User: How does a small helical binder grip a site where greasy side chains, charged groups and backbone amides lie close together? The target is an ASCH domain protein from an unclassified Caudoviricetes virus.

Target sequence: MKQITLTDSNFKKLGKLKKSTIRLGVKDYMVGRTEIVNVETHEKVPCFIRNIELITVRELDHCHAMRDGFHSLGELLKELRKHYGTLKPDDWVTVVSFSAKTPKPYGDTP

Starting binder: GNAELLREVEALMRDFLDFPNDPAPGWFKGLLRILREGKPLTPEERAAAWRVLRNTRARIAAERRAAQ

Advisor: It has to cover nonpolar surface while finding partners for the polar groups it buries, here across a set of strands and a neighboring loop. All structures and binding effects discussed here are computed estimates, untested by experiment.

User: Binder Ile34, in helix 2, rests against target Leu54 and Trp92. Does Ile34→Gln strengthen binding?

Advisor: No, predicted binding gets much weaker. The model cannot place the binder reliably, perhaps because a polar amide suits this greasy patch poorly.

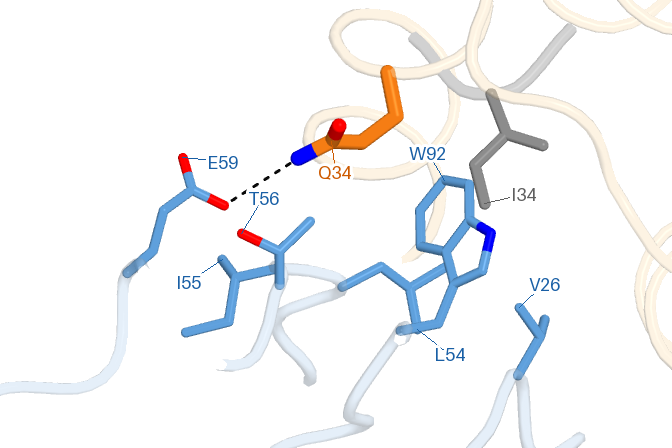
Ile34→Gln near target Leu54 and Trp92, with the old side chain gray, the new one orange and target residues blue. These views use one predicted model apiece and draw its polar contacts as dashes; the text goes by what most predictions agree on, which may be fewer bonds.

User: Binder Arg33, also in helix 2, forms a salt bridge with target Glu59 and lies against Trp92. Would Arg33→Ser make the binder better?

Advisor: Probably not; it looks worse. No dependable bound arrangement emerges. Serine presumably lacks both the charge and the reach to replace arginine.

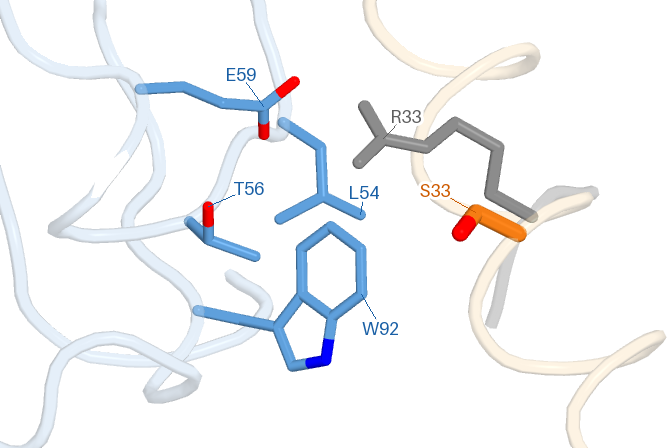
Arg33→Ser near target Glu59 and Trp92.

User: In helix 3, binder Glu45 touches target Val26 and hydrogen-bonds to its backbone. Does the Glu45→Lys candidate outperform the incumbent, our best design so far?

Advisor: No, it is predicted to underperform badly, and its position on the target is uncertain. Glutamate can accept a hydrogen bond from a backbone NH and lysine cannot, which may explain the loss.

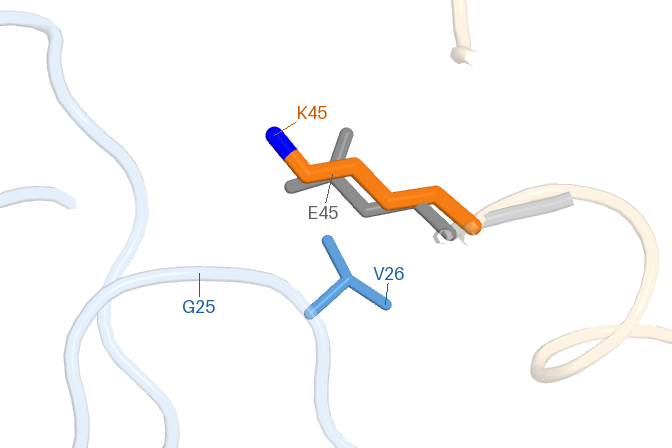
Glu45→Lys beside target Gly25 and Val26.

User: Does Glu45→Met, at that same contact with Val26, tighten the hold?

Advisor: No, modeled binding gets weaker, though less so than with lysine. Methionine still touches Val26 but loses the hydrogen bond, suggesting that packing alone is insufficient here.

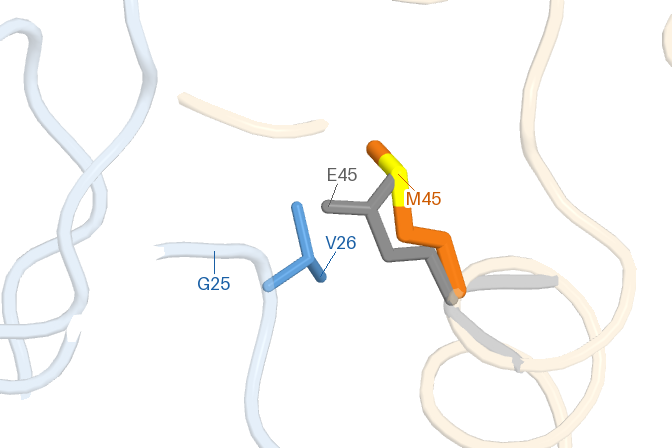
Glu45→Met beside target Gly25 and Val26.

User: Binder Trp27, in helix 2, contacts target Val26, Ile52 and Leu54. It hydrogen-bonds to the backbone of target Lys27, and its own backbone bonds to that of Ile52. Would Trp27→Tyr be an improvement?

Advisor: Probably, yes, and a large one, so this becomes the incumbent. Tyrosine keeps both hydrogen bonds and the packing on Ile52 and Leu54, but leaves Val26. Binder Ala48 gains contact with target Lys27, while binder Ile34 loses Leu54. The smaller ring may let the surfaces settle together more comfortably.

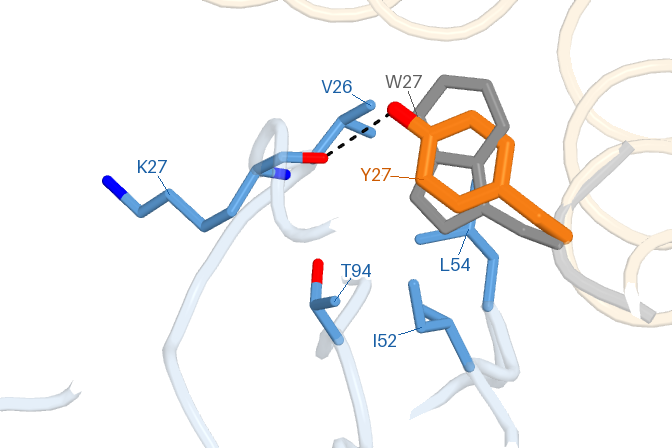
Trp27→Tyr among target Val26, Lys27, Ile52 and Leu54.

User: Binder Val52, in helix 3, sits against target Asp28 and Met30. Does the Val52→Ile candidate beat the new incumbent?

Advisor: No, it falls far behind in the predictions. Isoleucine adds a contact with target Tyr29, but binder Ala48 loses target Lys27. Even one extra carbon may prop the helix away from this loop.

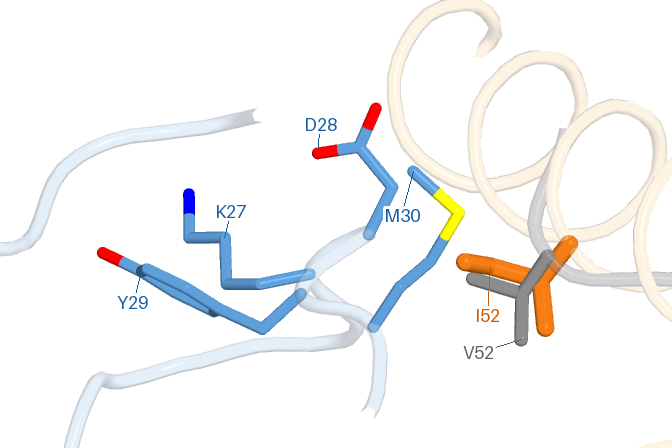
Val52→Ile against target Asp28, Tyr29 and Met30.

User: Binder Tyr27 bonds to target Lys27 and Ile52, and its helix neighbor Leu31 leans on target Leu54. Does Tyr27→Phe/Leu31→Ala strengthen binding?

Advisor: No, computed binding weakens. Phenylalanine touches Val26, Ile52 and Leu54 and keeps the backbone bond to Ile52, but has no hydroxyl to offer Lys27. Alanine hardly reaches Leu54. Either loss could be responsible.

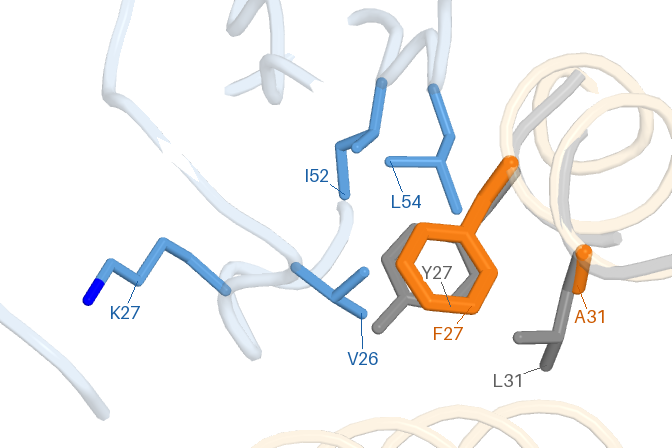
Tyr27→Phe/Leu31→Ala near target Val26, Lys27, Ile52 and Leu54.

User: Would Val52→Phe, where the binder's valine meets target Asp28 and Met30, make a better design?

Advisor: Probably not; it looks much worse. The model finds no convincing placement for the binder. As with isoleucine, crowding against the loop is a plausible cause.

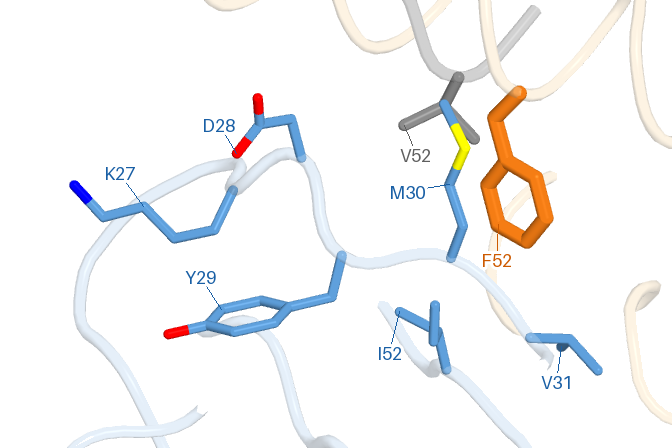
Val52→Phe beside target Asp28, Tyr29 and Met30.

User: Binder Arg33 engages target Glu59 and Trp92, and Val52 engages Asp28 and Met30. Does Arg33→His/Val52→Ala outperform the incumbent?

Advisor: No, it is predicted to underperform by a wide margin. Histidine keeps Trp92 but loses the salt bridge, and alanine only grazes Asp28. Binder Ile34 regains Leu54, which apparently cannot compensate. The two changes' contributions cannot be separated.

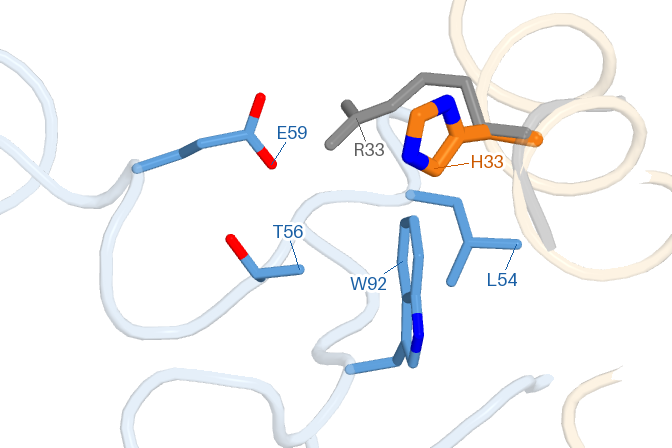
The Arg33→His change near target Glu59 and Trp92.

User: Binder Tyr27 packs against target Ile52 and Leu54 and bonds to the Lys27 and Ile52 backbones. Does Tyr27→His give a firmer grip?

Advisor: No, the expected grip is far weaker. Histidine keeps all those interactions, so the contacts alone do not explain the drop. Its smaller, more polar ring may cover the nonpolar surface less well.

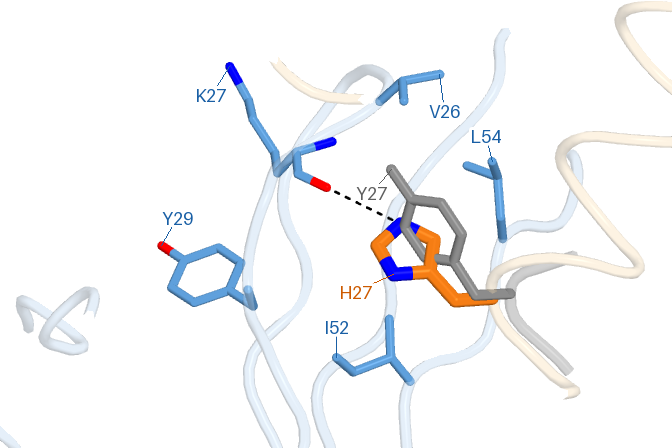
Tyr27→His among target Lys27, Ile52 and Leu54.

User: Take that same tyrosine together with the binder's valine on target Asp28 and Met30. Would Tyr27→Leu/Val52→Tyr help?

Advisor: Probably not; it looks far worse. Leucine retains Ile52 and Leu54 but loses the bond to target Lys27. The new tyrosine bonds to the backbones of target Lys27 and Tyr29 and touches both residues, plus Asp28 and Ile52. Binder Lys39 gains a bond to the target Asp90 backbone, while binder Ala48 loses Lys27. The new contacts may reflect a shifted, poorer fit, caused by either change or both.

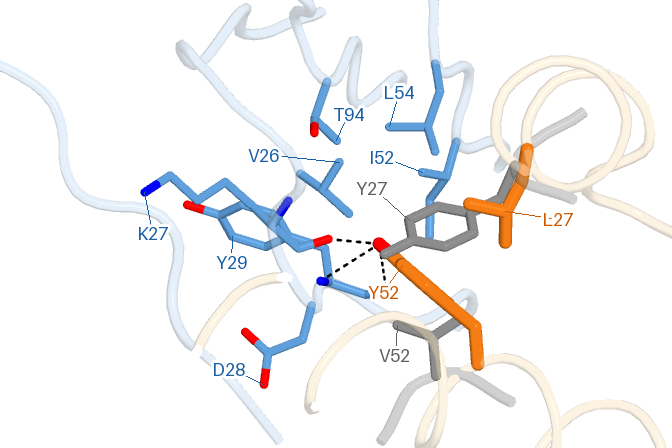
Tyr27→Leu/Val52→Tyr near target Lys27, Asp28, Tyr29, Ile52 and Leu54.

User: Binder Pro23, in the loop before helix 2, touches target Val31. Does the Pro23→Asn candidate outdo the incumbent?

Advisor: No, they are predicted to perform alike, and proline stays. Asparagine only brushes target Val31, Arg50 and Asn51, so the proline's packing seems to contribute little.

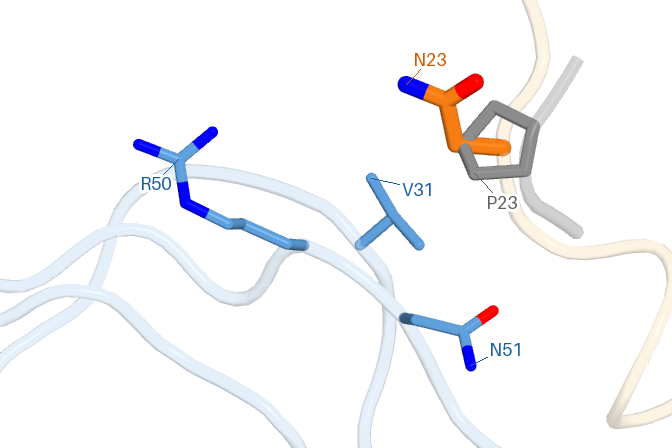
Pro23→Asn near target Val31, Arg50 and Asn51.

User: Does replacing that proline on Val31 through Pro23→Arg strengthen binding?

Advisor: No, modeled binding stays roughly where it was, and the incumbent stands. Arginine merely skims target Arg50 and Asn51. This position appears tolerant, perhaps because it lies at the rim.

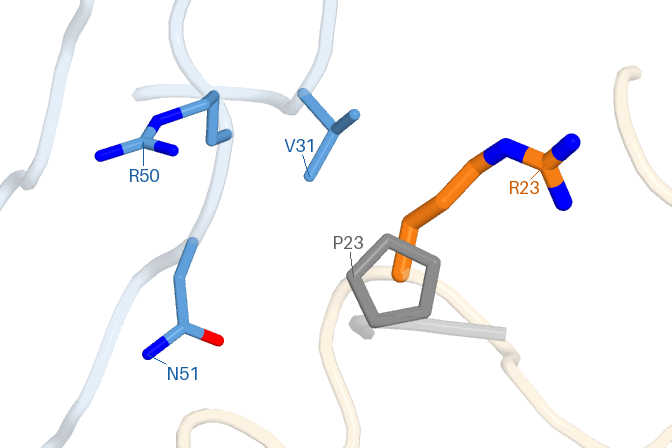
Pro23→Arg near target Val31, Arg50 and Asn51.

User: Binder Tyr27 contacts target Lys27, Ile52 and Leu54, whereas Ile60, in helix 3, has no lasting target contact. Would Tyr27→Trp/Ile60→Phe improve things?

Advisor: Probably not; it looks much worse. Tryptophan keeps both hydrogen bonds and recovers Val26, binder Ala48 loses target Lys27, and Phe60 finds no consistent partner. Restoring tryptophan likely undoes the earlier gain, although Phe60 could also contribute.

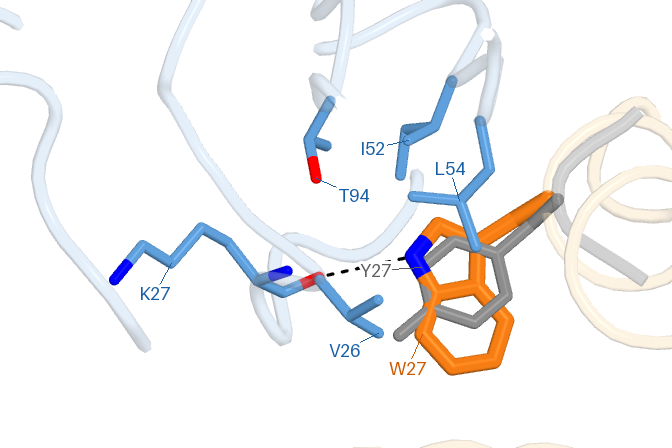
The Tyr27→Trp change among target Val26, Lys27, Ile52 and Leu54.

User: Binder Ala24 and Pro25, at the start of helix 2, make no persistent contact with the target. Does Ala24→Ser/Pro25→Arg outperform the incumbent?

Advisor: Yes, it is predicted to outperform it greatly, and both changes carry forward. Ser24 nestles against target Ile52, while Arg25 has no steady partner. Backbone-to-backbone hydrogen bonds appear from binder Pro23 to target Ile52 and from binder Gly26 to target Leu54. Binder Tyr27 gains target Thr94, and binder Val52 loses Met30. The pair may let this segment align with the target strand, but neither change can be credited alone.

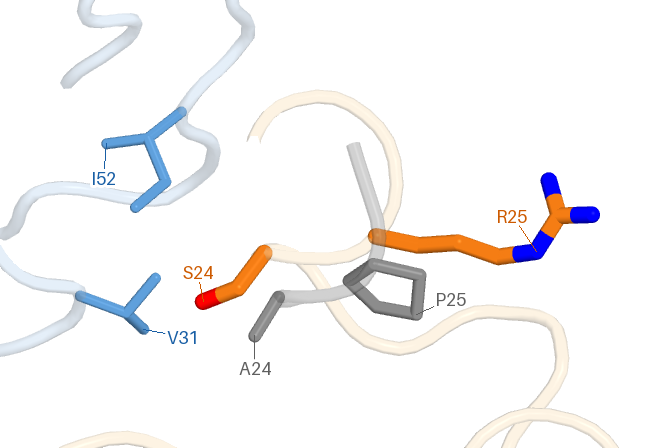
Ala24→Ser/Pro25→Arg near target Val31 and Ile52.

User: Binder Tyr27 now lies against target Ile52 and Thr94, keeping both hydrogen bonds, and binder Asn55, in helix 3, touches Met30. Does Tyr27→Lys/Asn55→Trp strengthen the hold?

Advisor: No, predicted binding gets far weaker. Lysine keeps Ile52 but loses Thr94, and bonds to the backbone of target Tyr29 instead of Lys27. Trp55 touches Met30, as binder Val52 again does. The new contacts from binder Pro23, Ser24 and Gly26 all vanish, suggesting that one or both changes disturb the strand pairing.

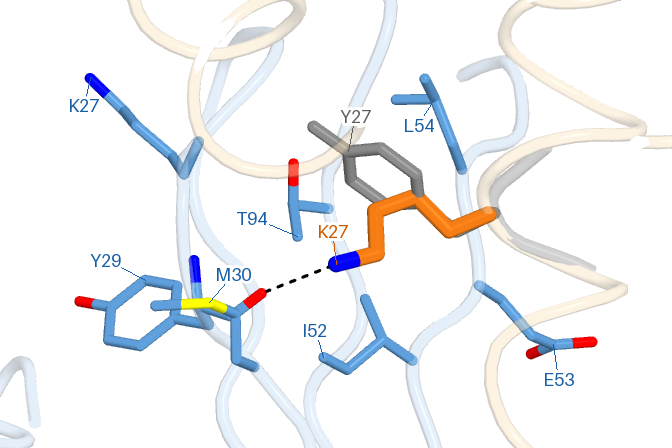
The Tyr27→Lys change near target Lys27, Tyr29, Ile52 and Thr94.

User: Binder Leu31 rests on target Leu54, and binder Ala48, in helix 3, on Lys27 and Asp28. Would Leu31→Tyr/Ala48→Leu make the binder better?

Advisor: Probably not; it looks far worse. Tyr31 reaches Val26 as well as Leu54, but Leu48 touches only Asp28. Binder Ser24 loses target Ile52, Tyr27 loses Thr94, and Glu45 loses its bond to Val26. Added bulk at either position may pry the surfaces apart.

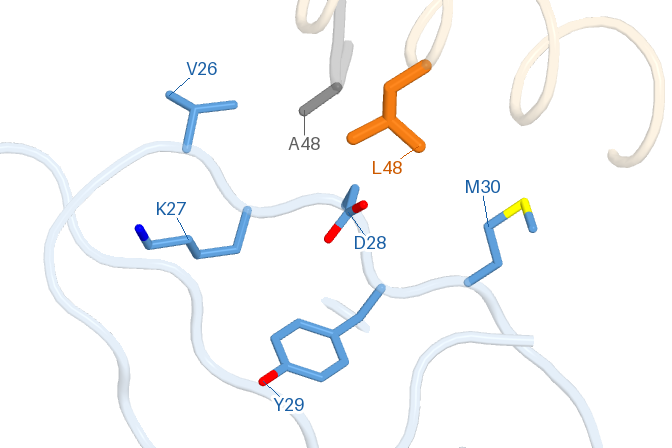
The Ala48→Leu change beside target Lys27 and Asp28.

User: Binder Arg33 pairs with target Glu59 and touches Trp92, and Ile34 again spans Leu54 and Trp92. Does Arg33→Lys/Ile34→Asn outperform the incumbent?

Advisor: No, it is expected to underperform. Lysine scarcely reaches Glu59, and asparagine keeps only Trp92. Binder Tyr27 trades Thr94 for target Glu53, binder Leu31 and Pro40 pick up Trp92, and binder Gly26 loses its bond to Leu54. Losing the salt bridge, the greasy side chain or both could explain it.

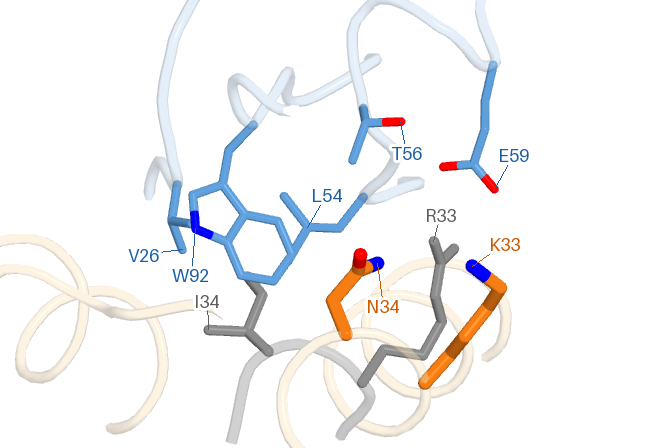
Arg33→Lys/Ile34→Asn near target Leu54, Glu59 and Trp92.

User: Which design comes out best overall?

Advisor: The one carrying Ala24→Ser/Pro25→Arg/Trp27→Tyr. Its interface is confidently modeled, and its predicted binding is far better than the starting design's.

Final binder: GNAELLREVEALMRDFLDFPNDPSRGYFKGLLRILREGKPLTPEERAAAWRVLRNTRARIAAERRAAQ

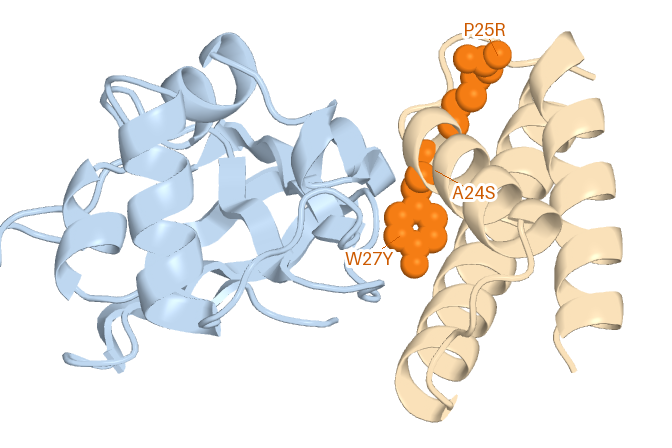
The whole final complex, with the target pale blue, the binder pale orange and side chains that differ from the start as orange spheres.

User: So what does this target want from a binder?

Advisor: The predictions favor backbone pairing with target Ile52 and Leu54, through binder Pro23, Gly26 and Tyr27, with Ser24 and Arg25 kept together. At binder position 27 they favor tyrosine, which combines a nonpolar ring with a hydroxyl for the target Lys27 backbone; tryptophan and histidine make that bond too but fare much worse.

Along helix 2, they favor nonpolar Leu31 and Ile34 over the target's Leu54 and Trp92 patch, with Arg33 reaching target Glu59. Along helix 3, they favor Glu45 as a hydrogen-bond acceptor at target Val26, and compact Ala48 and Val52 against the loop, where binder Arg51 also pairs with target Asp28. The evidence for Leu31 and Ala48 comes only from paired changes, and Arg51 is never varied.

The side chain at binder position 23 looks adaptable. The predictions argue against polar replacements for Ile34, giving up the Arg33 salt bridge or Glu45 hydrogen bond, and enlarging Val52, even when the larger side chain makes more contacts.